The target is a histidine kinase from Flavobacterium, or possibly one domain of it. The site lies on helices that mix hydrophobic and charged side chains.

Target sequence: MEQPNIEYFEKLSNNNVSFKQKLIDIVKYEFPLELSDYESLIKNDKLKEASEIVHKLKHKIGVLGMTNSYVLAETFEHSLRDGGTENQAEFESVLVTVKVFIDQL

Starting binder, a nanobody: EVQLVESGGGVVQPGGSLRLSCAASGFIFRIYIMYWYRQAAGIERELIASITRSGIIKYVDSVKGRFTISRDNSENTMYLQMNSLRAEDTGLYYCTAFALKAVGPGHYEASEYWGQGTLVTVSS

Predicted starting complex, target first:
């Protein structure tokens, strides 16, 4: 199972602790809201709107170093735009993994 | 050209109020997290308040209940309402904008901009 990490944040921040914390804050504050929005939109079958939220979640997955999960999220995003739900269960498993990581930051 | 211009600083008595503004240009304001920092003479800049692009607000304990951060994305402006001002609030107040952007396949860059600061003096 691919796991998130903050190594990319450390690279971008170049050991600046305040700068790294700002990167962490982006994912820590925004991910829970985006997750909630995603869950609501999927529950109400608003697939095109859900694709817009998956786009945001995809980038958070990517910046957390989850390269394989990023590709999975991108496929799901495109499927939602086309009215499908390809890879929905697998994508939601990635979101659970990310949530656990984000909650411990 | 990117600009963050603070205004609204001045001299007030303890217990007074000031409203700071941070006017932004040269970037897409609505996708940035906005911060207020302050710096008293001889010490490091201190983060005092933040507001995310989705409107999540955080304050440090020393200003909580007295300061209110807000943003108006249509005017590209962030505000800091400062009430019940104290001598220890004296300092140079900076606004900062921060975002993480995709710049290529699998690559991201952080953008951070700072204003020049506006001086707040609280003296009896």

Numbering runs sequentially along each chain and follows no antibody scheme. All structures and effects on binding are computed predictions, not measurements. Each variant is made from the template, the best design so far, and compared with it.

## Variant 1: F98W

Problem: Binder F98, in CDR3, rests against target F19, K22, L23 and I26. Does F98W improve predicted binding?

Solution: It appears not; binding worsens greatly. No reliable pose emerges, perhaps because tryptophan is too large for this space.

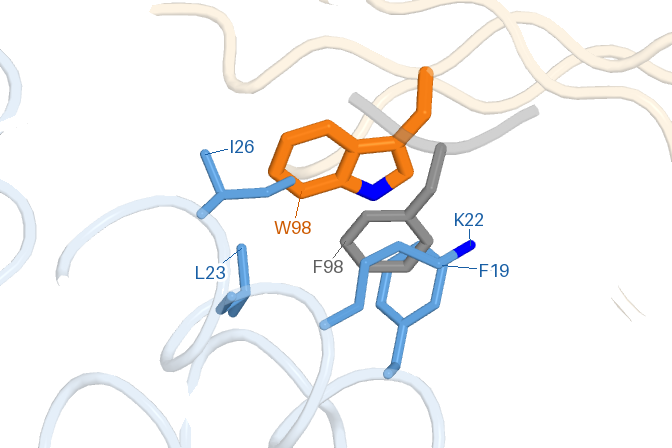
F98W, with the old side chain gray, the new one orange, and target F19, K22, L23 and I26 blue. In every panel, a dashed line is a polar contact in that particular model; the text counts only contacts that most of the models share.

## Variant 2: R53E

Problem: Binder R53, in CDR2, forms a salt bridge with target E30 but lies near the target's positive K60. True or false: R53E is expected to favor binding.

Solution: False; it is predicted to disfavor binding. The pose is uncertain, but repulsion from E30 may outweigh any attraction to K60.

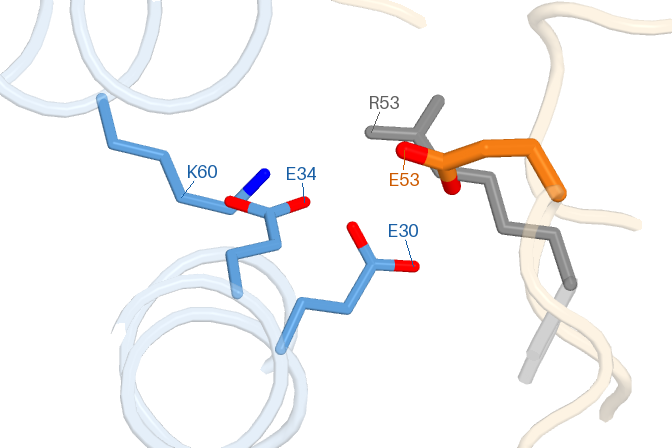
R53E with target E30, E34 and K60.

## Variant 3: R53H

Problem: Is R53H, which replaces the same partner of target E30 with histidine, predicted to strengthen or weaken binding?

Solution: It is predicted to weaken it sharply, leaving no dependable pose. Short and mostly neutral, histidine probably cannot keep the salt bridge. Why it fares worse than glutamate is unexplained.

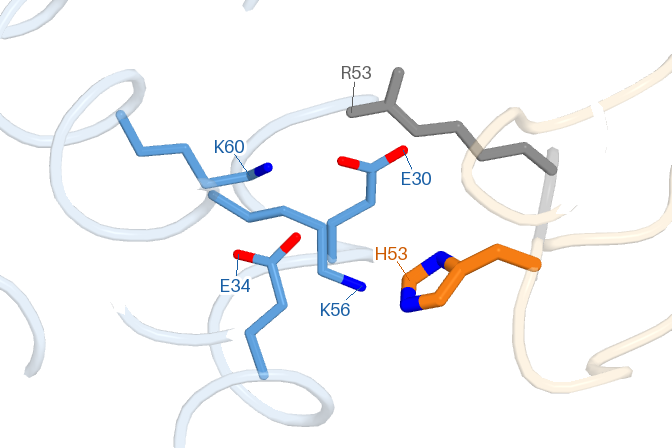
R53H with target E30, E34, K56 and K60.

## Variant 4: A99T

Problem: Binder A99, in CDR3, has no consistent target contact. Does the A99T variant bind more tightly or more loosely?

Solution: More tightly, by prediction, and it becomes the template. Threonine only grazes target I26, so contacts do not explain the gain. Its branched side chain might steady the loop.

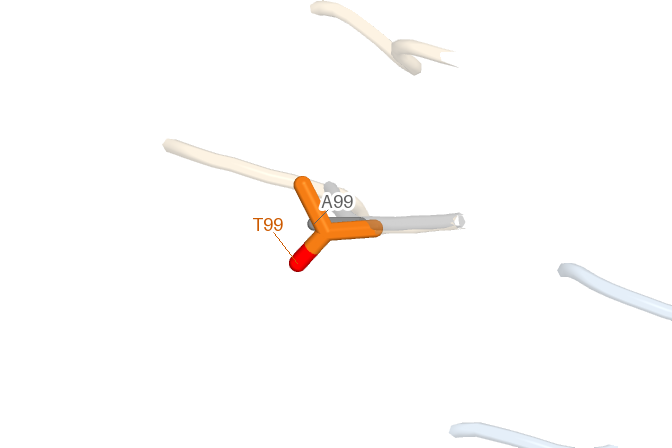
A99T, with no target residue near enough to draw.

## Variant 5: Y35K

Problem: Binder Y35, in CDR1, lies against target K22. Can you tell whether Y35K improves or worsens binding?

Solution: It worsens predicted binding severely, and the binder cannot be placed with confidence. Trading an aromatic ring for a positive charge beside K22 probably replaces packing with repulsion.

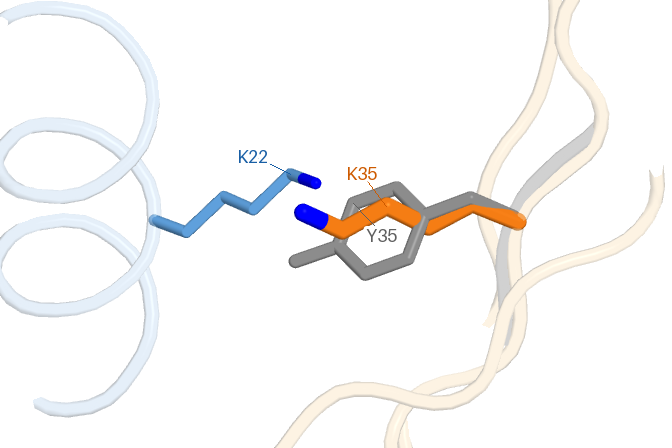
Y35K laid onto the earlier design's pose, beside target K22.

## Variant 6: K58M

Problem: Binder K58, in CDR2, leans on target Y29. Is the binder improved by K58M?

Solution: It appears not; predicted binding hardly changes. Methionine makes no lasting target contact, suggesting that this position contributes little. K58 stays.

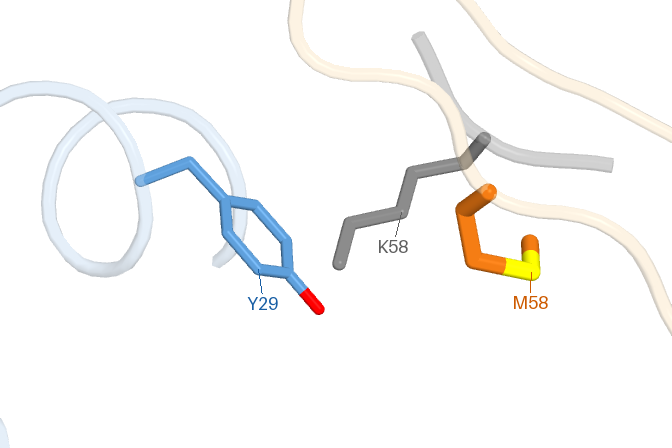
K58M beside target Y29.

## Variant 7: H107L

Problem: Binder H107, in CDR3, only brushes target Y8. True or false: H107L would favor binding.

Solution: False; modelled binding is essentially unaffected. Leucine also just skims Y8, probably too lightly for its hydrophobicity to matter.

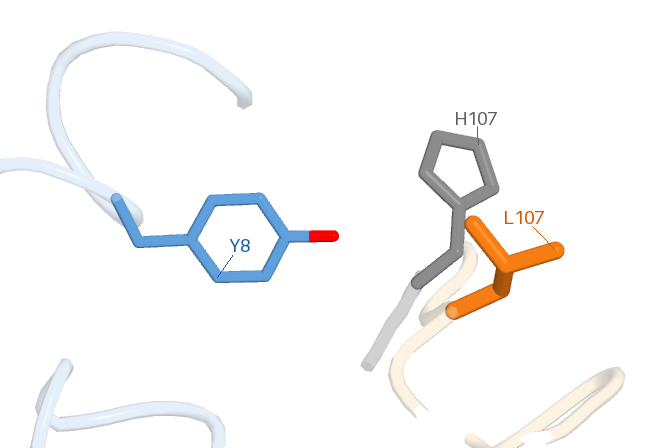
H107L beside target Y8.

## Variant 8: K58Q

Problem: Is K58Q, which replaces the lysine against target Y29 with a neutral polar residue, predicted to strengthen or weaken binding?

Solution: Neither; predicted binding stays about the same. Glutamine keeps the Y29 contact. Together with K58M, this suggests the charge is dispensable.

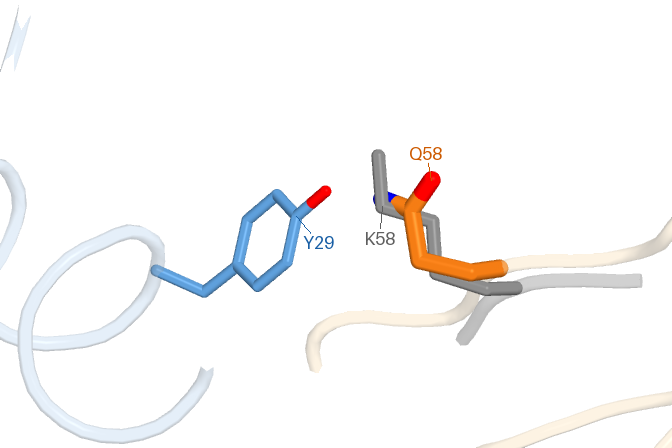
K58Q beside target Y29.

## Variant 9: I56V

Problem: Binder I56, in CDR2, contacts target L33. Would I56V make binding tighter or looser?

Solution: Neither; the variant is expected to bind about as well. The shorter valine scarcely reaches L33, so that contact seems minor. I56 stays.

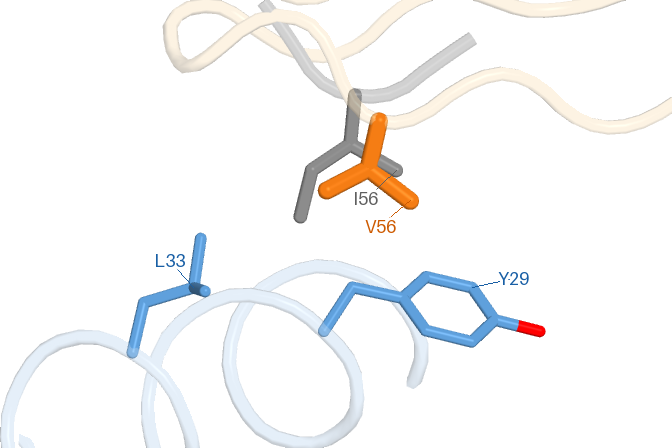
I56V with target Y29 and L33.

## Variant 10: I33F

Problem: Binder I33, in CDR1, sits against target I26. Does I33F improve or worsen binding?

Solution: It improves predicted binding greatly and joins A99T in the template. The ring spans target D25, I26 and E30. Binder Y35 gains a hydrogen bond to target D25, and framework Y37 gains one to target S18. The broader side chain may fill spare room and seat its neighbors better.

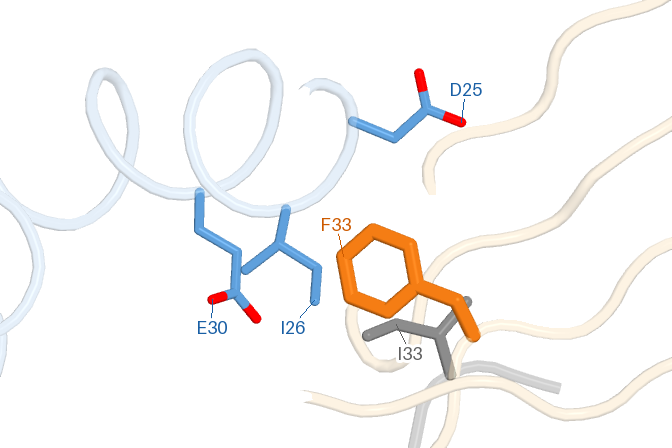
I33F with target D25, I26 and E30.

## Variant 11: L100Y

Problem: Binder L100, in CDR3, meets target L23. Is the binder improved by L100Y?

Solution: It appears not; predicted binding is far worse. Tyrosine reaches target L23, I26 and V63, but binder F33 and Y35 lose target D25, and binder Y37 loses its bond to target S18. The bulky ring may lever that side of the interface away.

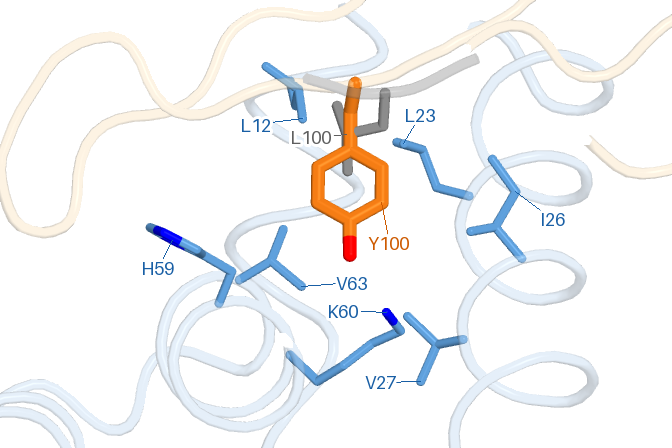
L100Y among target residues including L23, I26 and V63.

## Variant 12: A110L

Problem: Binder A110, in CDR3, touches target F19. True or false: relative to the template, A110L would favor binding.

Solution: False; it is predicted to disfavor binding. Leucine contacts target L12, F19 and L23, but binder F33 and Y35 lose target D25, and binder A102 loses target H59. Extra bulk here probably shifts the binder, costing more than it gains.

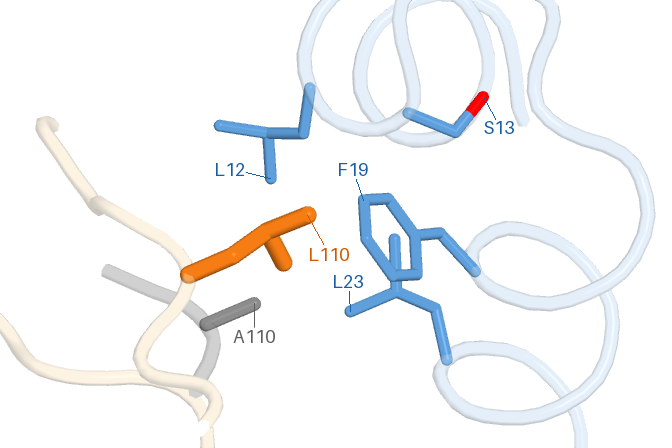
A110L with target L12, S13, F19 and L23.

## Variant 13: F98V

Problem: Binder F98 covers target F19, K22, L23 and I26. Is F98V predicted to strengthen or weaken binding?

Solution: Neither; predicted binding is similar, and F98 stays. Valine keeps F19 and K22. Binder G106 gains a backbone hydrogen bond to target Y8, while binder Y108 and A110 reach target L12 and L23, respectively. Binder F33 and Y35 lose target D25, and binder I56 loses target Y29. Gains and losses seem to cancel.

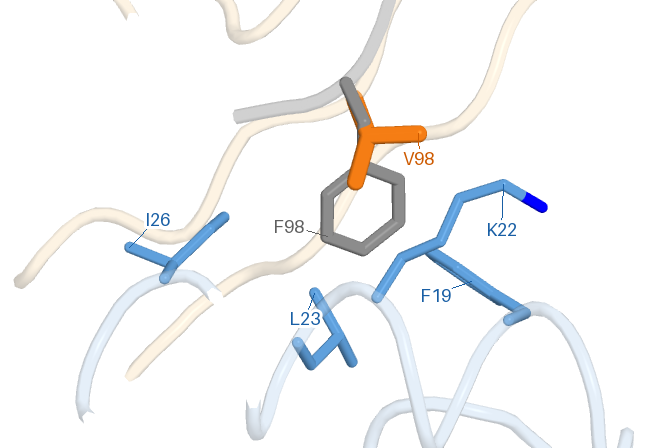
F98V with target F19, K22, L23 and I26.

## Variant 14: F98W

Problem: In the I33F/A99T template, binder F98 still meets target F19, K22, L23 and I26. Does F98W make this design bind more tightly or more loosely?

Solution: Far more loosely, by prediction, again without a trustworthy pose. Since valine is tolerated, the position appears to have an upper size limit.

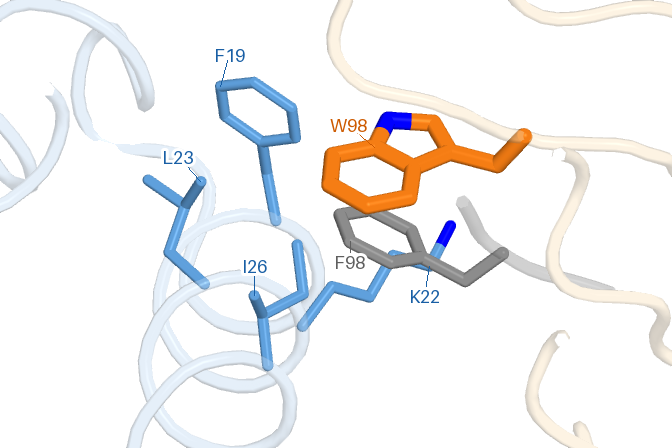
F98W with target F19, K22, L23 and I26.

## Variant 15: G106L

Problem: Binder G106, in CDR3, makes glancing contact with target Y8. Can you tell whether G106L improves or worsens binding?

Solution: It improves modelled binding and enters the template. Leucine settles against target G62, T67 and Y70, probably burying surface that glycine, lacking a side chain, cannot reach.

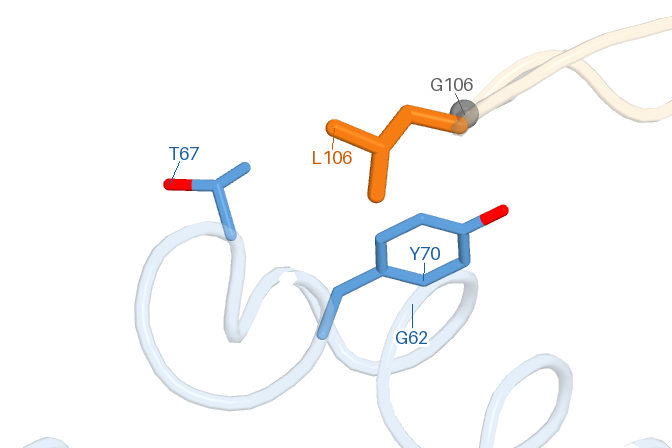
G106L with target G62, T67 and Y70.

## Variant 16: A102P

Problem: Binder A102, in CDR3, rests on target H59. Is the binder improved by A102P?

Solution: It appears not; computed binding is about the same. Proline keeps the H59 contact, and its rigidity seems to add little. A102 stays.

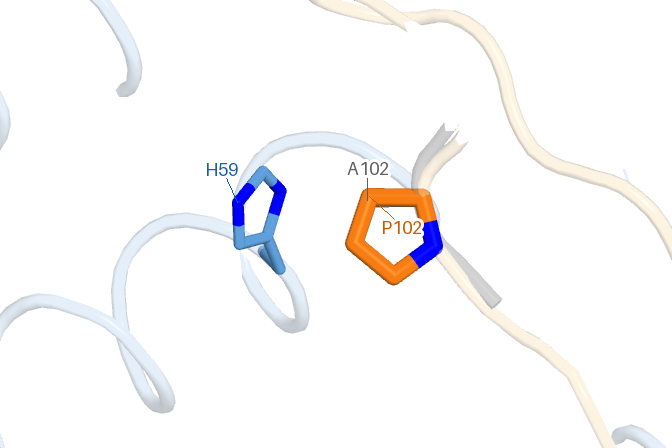
A102P beside target H59.

## Variant 17: E112Y

Problem: Binder E112, in CDR3, touches target F19 and forms a salt bridge with target K22. True or false: E112Y would favor binding.

Solution: False; predicted binding weakens. Tyrosine lies against both residues but forms no salt bridge, and binder F33 and Y35 lose target D25. The charge pair likely helps hold the binder in position.

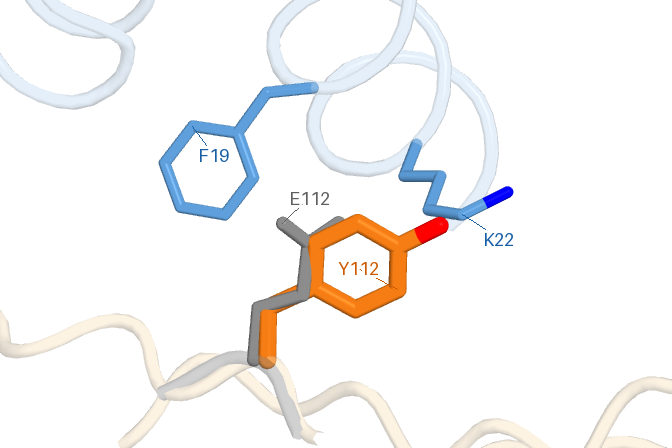
E112Y with target F19 and K22.

## What this target wants

The best design is I33F/A99T/G106L, predicted to bind far better than the start, with a confidently modelled interface.

Its sequence: EVQLVESGGGVVQPGGSLRLSCAASGFIFRIYFMYWYRQAAGIERELIASITRSGIIKYVDSVKGRFTISRDNSENTMYLQMNSLRAEDTGLYYCTAFTLKAVGPLHYEASEYWGQGTLVTVSS

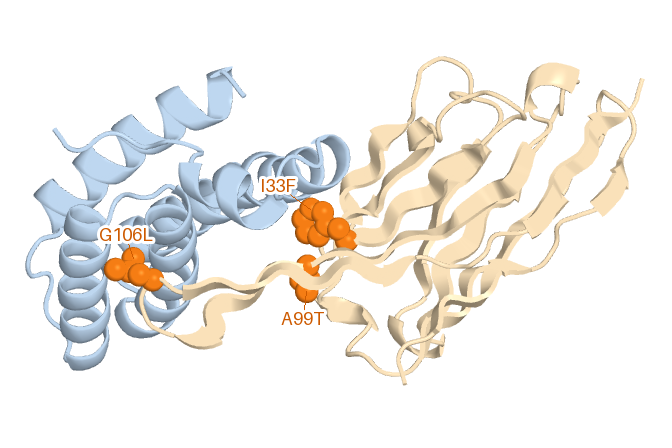
The final complex, target pale blue and binder pale orange, with the I33F/A99T/G106L side chains as orange spheres.

The predictions favor hydrophobic side chains of limited size over target F19, L23 and I26: phenylalanine or valine at binder position 98, leucine at 100 and alanine at 110. They reward growth elsewhere, with phenylalanine at 33, leucine at 106 and, for unclear reasons, threonine at 99.

Around this core they favor charge pairs, binder R53 with target E30 and binder E112 with target K22, plus a tyrosine at 35 that lies on K22 and bonds to target D25. Binder Y37 and Y108 also supply modelled packing and hydrogen bonds, though no swap tests them. Binder positions 56, 58, 102 and 107 tolerate the swaps tried without benefit.

The predictions disfavor breaking either salt bridge, placing lysine at 35, and adding bulk at 98, 100 or 110. A larger side chain seems to help only when the rest of the interface stays seated.